User: The target is an MmcQ/YjbR family DNA-binding protein from the Terrabacteria group.

Target sequence: MAVTLEDVRAVALAFPETVEAPSGYGFGPTWRTRNGMFAWQRTPTEADLTQLSEQGRSWPDGDAIAVRTDGLDEKAALLETFPGVFFTIPHFEGWSSVLVRLDAIDATHLGEVLTDSWLLKAPKRVAAAWLAAHPER

Starting binder: MLNEQEIMRIKRHAKVYERYAKRQKKYGKKFSKLVKEAKKYVKEKDYEKALKILKELREIVKKNYRR

Predicted starting complex, target first:
């Protein structure tokens, strides 16, 4: 079943040492550790819409968030494996981050991509403790 | 015949699926065995055999998220 921004918020804030803060660009909530953002709501800017239109593309319907990936290889693999769930935009070129359509991802997959992104930004001691507490992961 | 871009995609997917097998217990023994075989064929540069296995792995991954 599709998920909402409230579902994202609930999952993100359950991670240790994680806070929500507004975007400096007005996109909506961000979720971060001391090492930076691991998830954030993203809405299109006029530049994004122009650049997508030049490619014959549009911003997908519904809410979207961005998450970090483990390098550009994972980004490309997610885009290739789940093209209806993940997308990218010219502004994200070269970034190890991918956009997620909340209307298309289910709760299990959302939890996994949020966990993977959080692990990339969690301090190593915190991540190790979390992994020890979640052996089934 | 597989071109350079297709070979890079094969190597990428093998690496990603190996991480999935190591990090997530929901993928059981069959998935881990297939990952090991795909990695073996990538090392041997038998990319057509690797691709066949990676397509099977892709379907397993898709099933775990889509009913």
């Amino acid at each position: 079943m599709a998920v909402t921004l409230e579902d994202v918020r609930a999952v993100a804030l359950a991670f240790p040492e994680t806070v929500e803060a507004p975007s400096g660009y007005g996109f909506g909530p961000t979720w971060r550790t001391r090492n930076g953002m691991f998830a954030w709501q993203r809405t299109p800017t006029e530049a994004d819409l122009t650049q997508l239109s030049e490619q014959g593309r549009s911003w997908p319907d519904g809410d979207a968030i961005a998450v970090r990936t483990d390098g550009l290889d994972e980004k490309a693999a997610l885009l290739e494996t789940f093209p209806g769930v993940f997308f990218t935009i010219p502004h994200f070129e070269g970034w190890s981050s991918v956009l997620v359509r909340l209307d298309a991802i289910d709760a299990t997959h959302l939890g996994e991509v949020l966990t993977d992104s959080w692990l990339l930004k969690a301090p190593k001691r915190v991540a190790a403790a979390w992994l020890a507490a979640h052996p089934e992961r | 015949m597989l071109n350079e871009q297709e070979i890079m995609r094969i190597k990428r997917h093998a690496k990603v699926y190996e991480r999935y097998a190591k990090r997530q217990k929901k993928y059981g023994k069959k998935f881990s065995k297939l990952v090991k075989e795909a990695k073996k064929y990538v090392k041997e540069k038998d990319y057509e055999k690797a691709l066949k296995i990676l397509k099977e792995l892709r379907e397993i991954v898709k099933k775990n998220y889509r009913r």

All structures and outcomes here are computed by structure prediction, not measured.

The first mutant changes the binder's glutamine 24 to tyrosine and arginine 58 to methionine. Gln24, in a loop, lies against the target's Arg137; Arg58, in helix 3, touches the target's Thr81 and hydrogen-bonds to its Glu80 backbone. What happens?

Reply: It ranks better and becomes the parent. Tyr24 keeps Arg137, reaches Glu112 and hydrogen-bonds to Asp116, while Met58 only grazes Thr81. The new contacts may outweigh the lost bond, but the substitutions' effects cannot be separated.

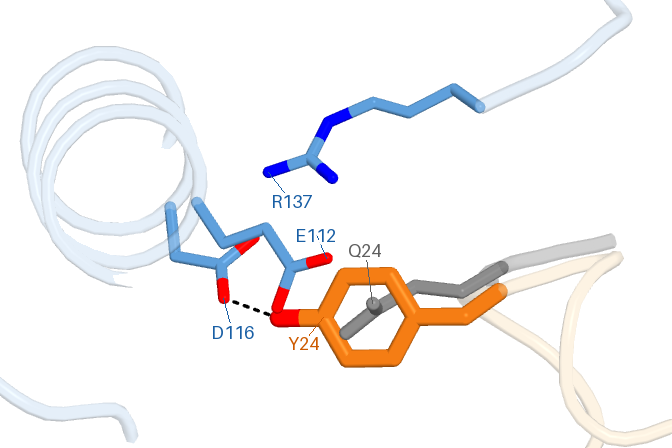
Glutamine 24 to tyrosine beside Glu112, Asp116 and Arg137, with the old side chain gray, the new orange and target residues blue. These views use one predicted model apiece and draw its polar contacts as dashes; the text goes by what most predictions agree on, which may be fewer bonds.

User: What about arginine 12 to lysine with lysine 26 to arginine? Arg12, in helix 1, touches the target's Asp73 and Ala76 and pairs with Glu80; loop residue Lys26 pairs with Glu112.

Reply: Computed binding goes down. Arg26 keeps its salt bridge, but Lys12 leaves Ala76 and Glu80 to pair with Asp73. Lysine's shorter reach may contribute.

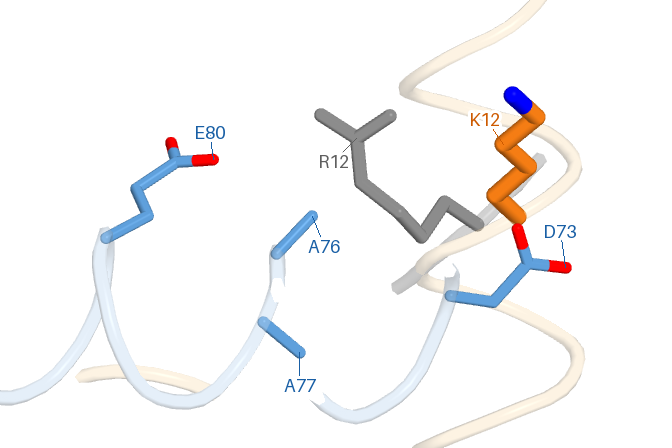
Arginine 12 to lysine near Asp73, Ala76 and Glu80.

User: And tyrosine 24 to tryptophan with tyrosine 65 to phenylalanine? Tyr24 bonds to the target's Asp116; Tyr65, in helix 3, rests on Phe82 and His109 and hydrogen-bonds to Glu112.

Reply: This ranks far worse. Both hydroxyls are gone, but the binder cannot be placed reliably, so contacts offer no explanation.

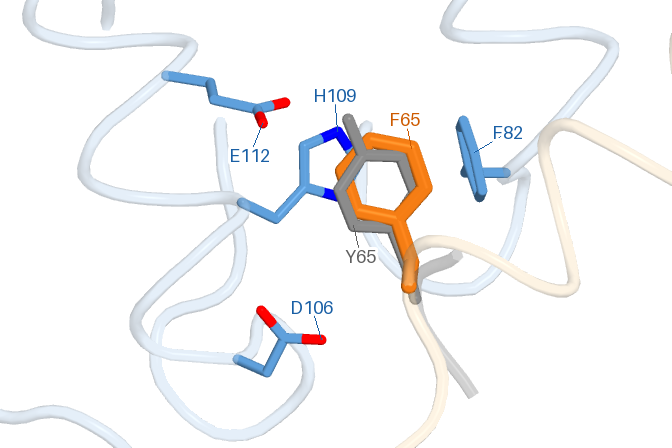
Tyrosine 65 to phenylalanine, overlaid on the parent's pose near Phe82, His109 and Glu112.

User: Val61, in helix 3, touches the target's Phe82. How does valine 61 to leucine fare?

Reply: It is predicted to improve binding and is carried forward. Leu61 covers Thr81 as well as Phe82, so the longer hydrophobic chain probably fills this patch better. The binder's Tyr17 also gains a hydrogen bond to Thr81.

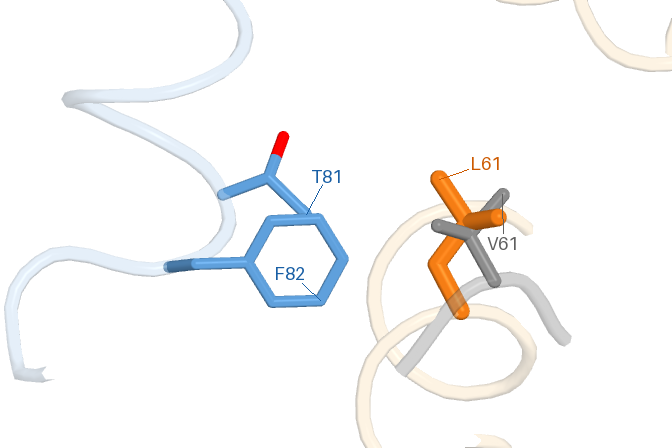
Valine 61 to leucine beside Thr81 and Phe82.

User: Arg19, in helix 1, forms a salt bridge and a backbone hydrogen bond with the target's Asp70. What does arginine 19 to tyrosine do?

Reply: The mutant ranks worse. Tyr19 only brushes Asp70 and Glu74, suggesting that this acidic spot favors a positive charge.

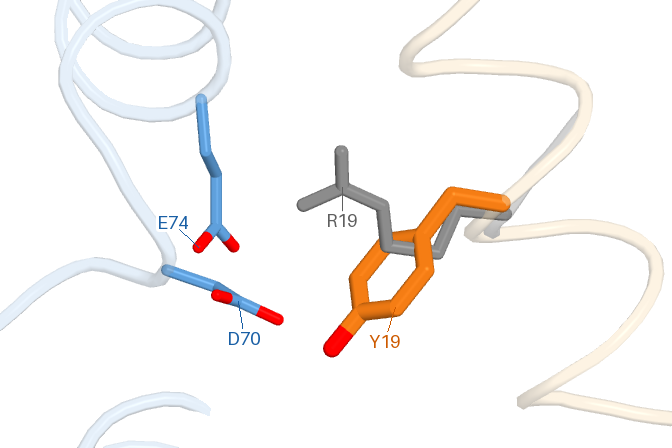
Arginine 19 to tyrosine near Asp70 and Glu74.

User: What about tyrosine 24 to leucine? Tyr24 lies against the target's Glu112 and Arg137 and bonds to Asp116.

Reply: Computed binding goes down sharply. Leu24 makes no lasting target contact, and the binder's Lys15 and Val16 lose Asp73. Leucine probably lacks the reach and polar tip to engage this charged patch.

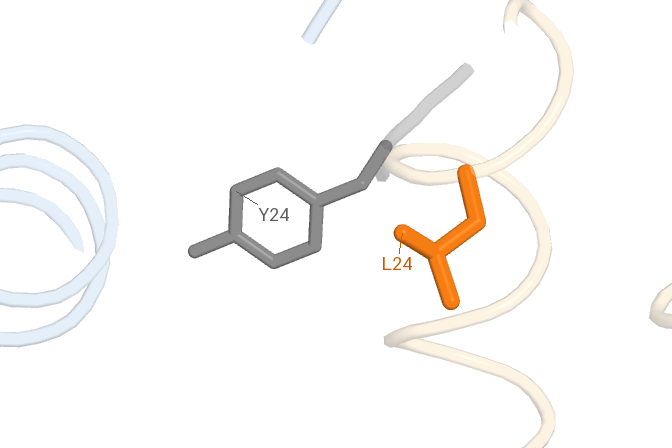
Tyrosine 24 to leucine, with the parent overlaid on the new pose.

User: Loop residue Lys25 just grazes the target's Glu136. And lysine 25 to serine?

Reply: It ranks worse. Ser25 grazes Glu136 too, so contacts don't explain the drop.

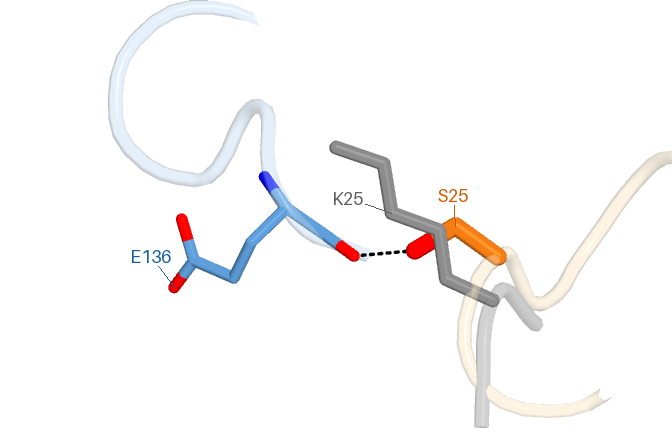
Lysine 25 to serine near Glu136.

User: What of tyrosine 24 to tryptophan alone, at that same Glu112, Asp116 and Arg137 patch?

Reply: It is predicted to impair binding severely. Trp24 touches those residues and Thr115, but lacks the hydrogen bond to Asp116, and the binder's Arg23 loses its salt bridge to Glu74. Extra bulk apparently cannot replace a well-placed polar group.

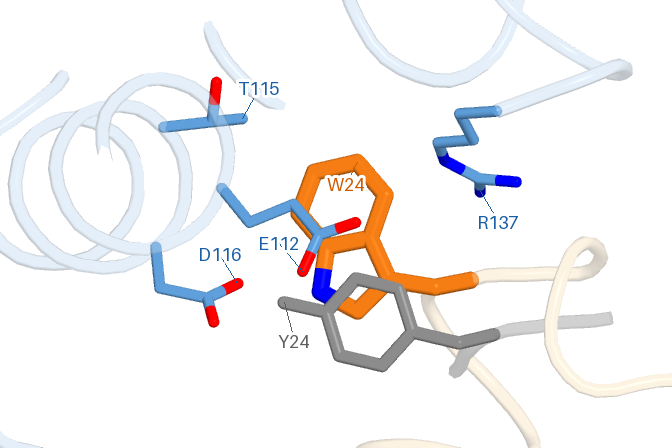
Tyrosine 24 to tryptophan among Glu112, Thr115, Asp116 and Arg137.

User: Lys62, in helix 3, now only skims the target's Thr81 and Phe82. What about lysine 62 to glutamine?

Reply: Computed binding goes up, making this the parent. Gln62 hydrogen-bonds to Thr81's backbone and settles against Phe82. A neutral amide likely suits this uncharged patch better.

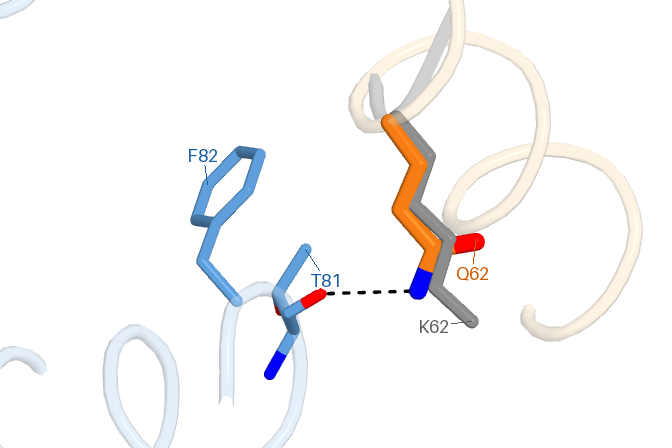
Lysine 62 to glutamine beside Thr81 and Phe82.

User: How about arginine 9 to glutamine with arginine 23 to methionine, both in helix 1? Arg9 pairs with the target's Glu80; Arg23 pairs with Glu74 and Asp116, close to the like-charged Arg137.

Reply: The mutant ranks far worse. The binder shifts, Gln9 loses the target, and Met23 lies on Thr108, His109 and Glu112. The lost salt bridges may have held the pose, though neither substitution is isolated.

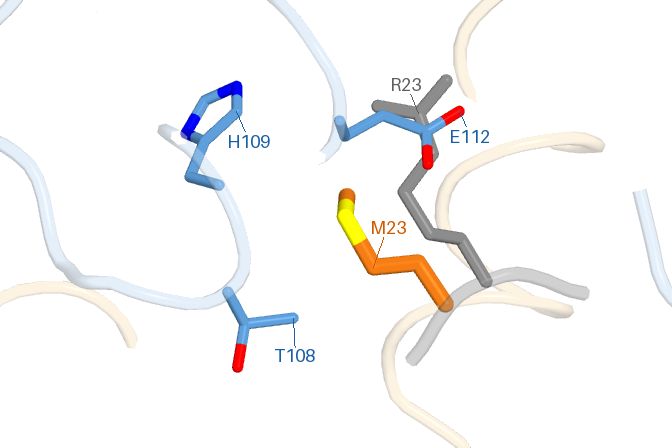
Arginine 23 to methionine near Thr108, His109 and Glu112, with the parent overlaid on the new pose.

User: And arginine 9 to histidine, where Arg9 pairs with the target's Glu80?

Reply: Computed binding goes down. His9 still touches Glu80, with a hydrogen bond replacing the salt bridge, but that exchange alone may not explain the drop.

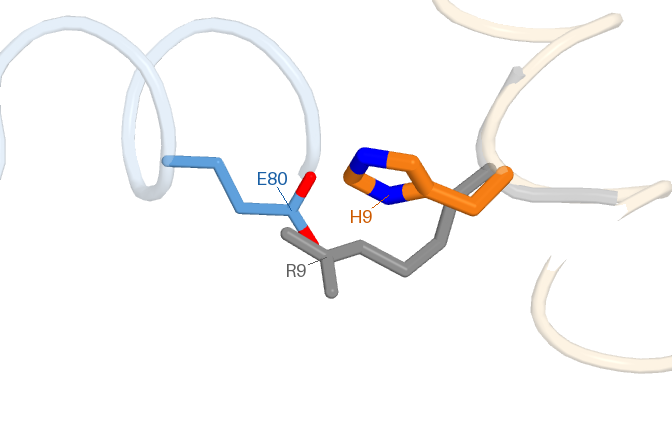
Arginine 9 to histidine beside Glu80.

User: What about asparagine 64 to histidine with tyrosine 65 to phenylalanine? Asn64, in helix 3, makes no lasting contact; Tyr65 touches the target's Phe82 and His109 and bonds to Glu112.

Reply: Together they are predicted to impair binding. His64 stays clear of the target. Phe65 keeps the packing and adds Thr108 but cannot hydrogen-bond to Glu112, a plausible cost even though the binder's Tyr27 picks up that partner.

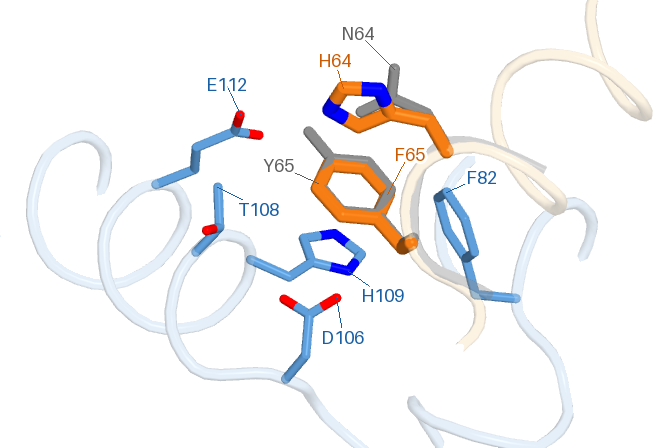
Tyrosine 65 to phenylalanine and asparagine 64 to histidine, with Phe82, Thr108, His109 and Glu112.

User: Tyr20, in helix 1, touches and hydrogen-bonds to the target's Glu74. What does tyrosine 20 to tryptophan do?

Reply: It ranks better and becomes the parent. Trp20 keeps the bond and spreads onto Ala77, Leu78 and Phe82. Its larger ring probably covers hydrophobic surface while still offering a hydrogen-bond donor.

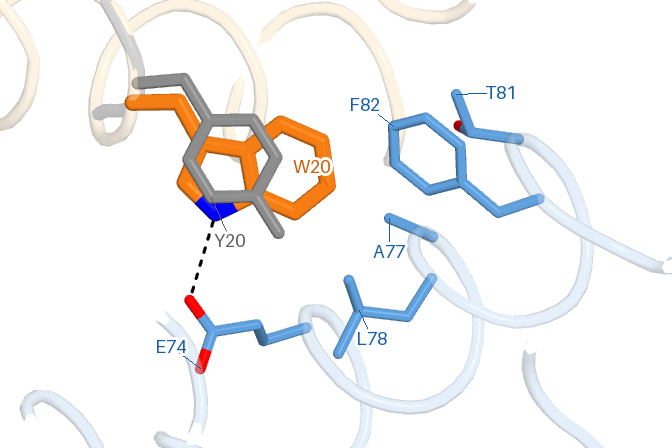
Tyrosine 20 to tryptophan among Glu74, Ala77, Leu78 and Phe82.

User: And tyrosine 24 to lysine with tyrosine 65 to arginine? Both tyrosines touch the target's Glu112; Tyr24 bonds to Asp116, and Tyr65 also contacts Phe82, Asp106 and His109.

Reply: Computed binding goes down, although Lys24 forms salt bridges with Glu112 and Asp116, and Arg65 with Glu112. Arg65 also bonds to His109 but loses Asp106. Flexible charged chains may fit less snugly than rings at one or both positions.

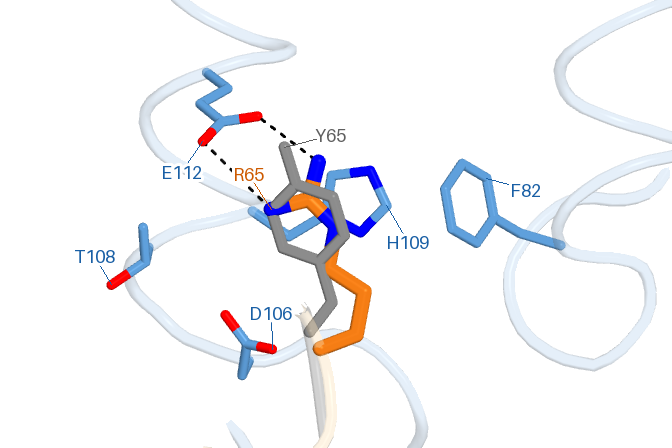
Tyrosine 65 to arginine near Phe82, Asp106, His109 and Glu112.

User: The terminal Arg67 hydrogen-bonds to the backbone of the target's Asp103. What about arginine 67 to glutamine?

Reply: It ranks about the same, and the parent stays. Gln67 merely brushes Met1 and Asp106, so that bond seems dispensable.

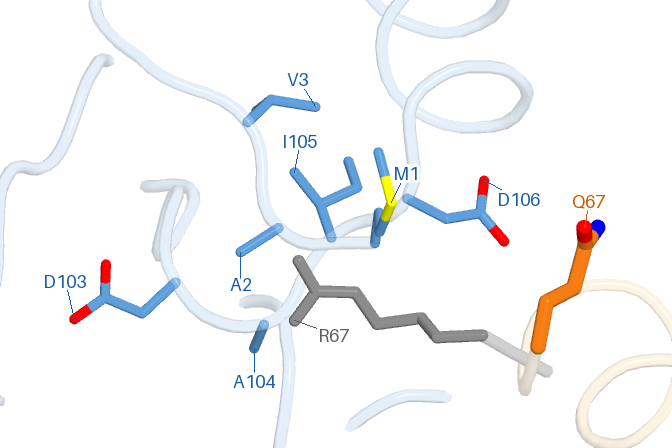
Arginine 67 to glutamine near Met1, Asp103 and Asp106.

User: How about tryptophan 20 to phenylalanine with tyrosine 65 to phenylalanine? Trp20 bonds to the target's Glu74 and covers Ala77, Leu78 and Phe82; Tyr65 bonds to Glu112.

Reply: This ranks worse. Phe20 retains only packing against Glu74 and Leu78, while Phe65 again adds Thr108. Both rings lose their hydrogen bonds, and either loss could matter.

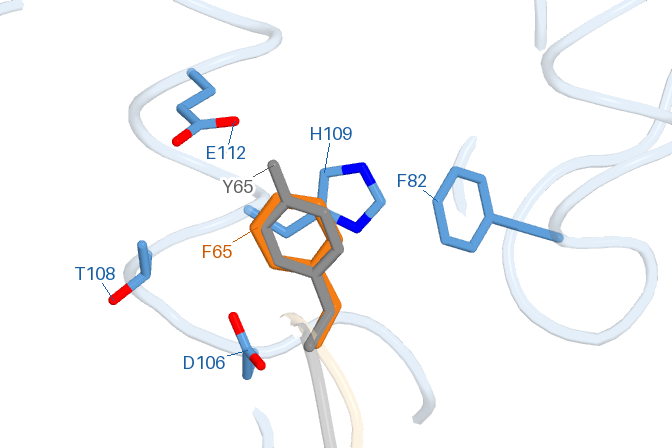
Tyrosine 65 to phenylalanine near Phe82, Thr108, His109 and Glu112.

User: And arginine 9 to asparagine, replacing the partner of the target's Glu80?

Reply: Computed binding is essentially unchanged, so the parent is retained. Asn9 loses the target, while the binder's His13 gains packing against Glu80. The salt bridge therefore looks optional, leaving histidine's drop at position 9 unexplained.

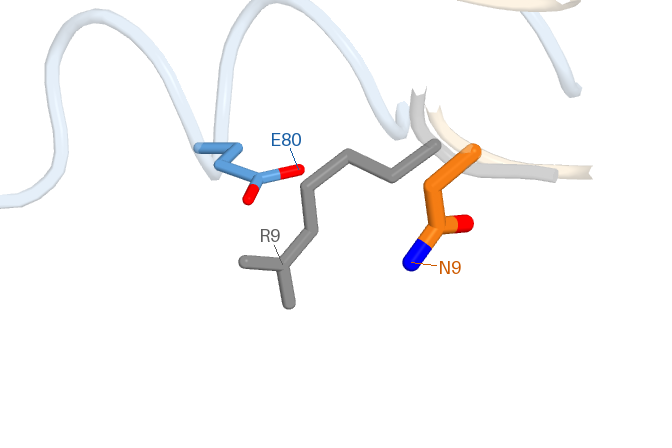
Arginine 9 to asparagine near Glu80.

User: Which design is best overall, and what does this target want?

Reply: The best carries Trp20, Tyr24, Met58, Leu61 and Gln62. It ranks far better than the start, with a confidently predicted interface.

Final binder: MLNEQEIMRIKRHAKVYERWAKRYKKYGKKFSKLVKEAKKYVKEKDYEKALKILKELMEILQKNYRR

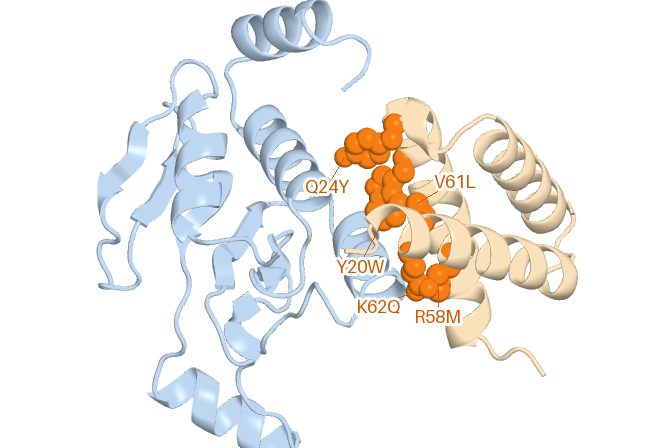
The final complex, with the target pale blue, the binder pale orange and side chains that differ from the start as orange spheres.

The predictions favor covering the target's Ala77, Leu78, Thr81 and Phe82 with tryptophan at binder position 20, leucine at 61 and a backbone-bonding glutamine at 62. They favor tyrosine at 24, bonding to Asp116, and Arg19 facing Asp70. Tyr65, bonding to Glu112, and the salt-bridging Arg12, Arg23 and Lys26 also look worth keeping, though they were changed only alongside other residues.

Positions 9 and 67 tolerate asparagine and glutamine, respectively. The predictions argue against leucine or tryptophan at 24, tyrosine at 19, serine at 25 and histidine at 9. Broadly, they favor rings that both pack and donate a hydrogen bond to an acidic target residue, over bulk or charge alone.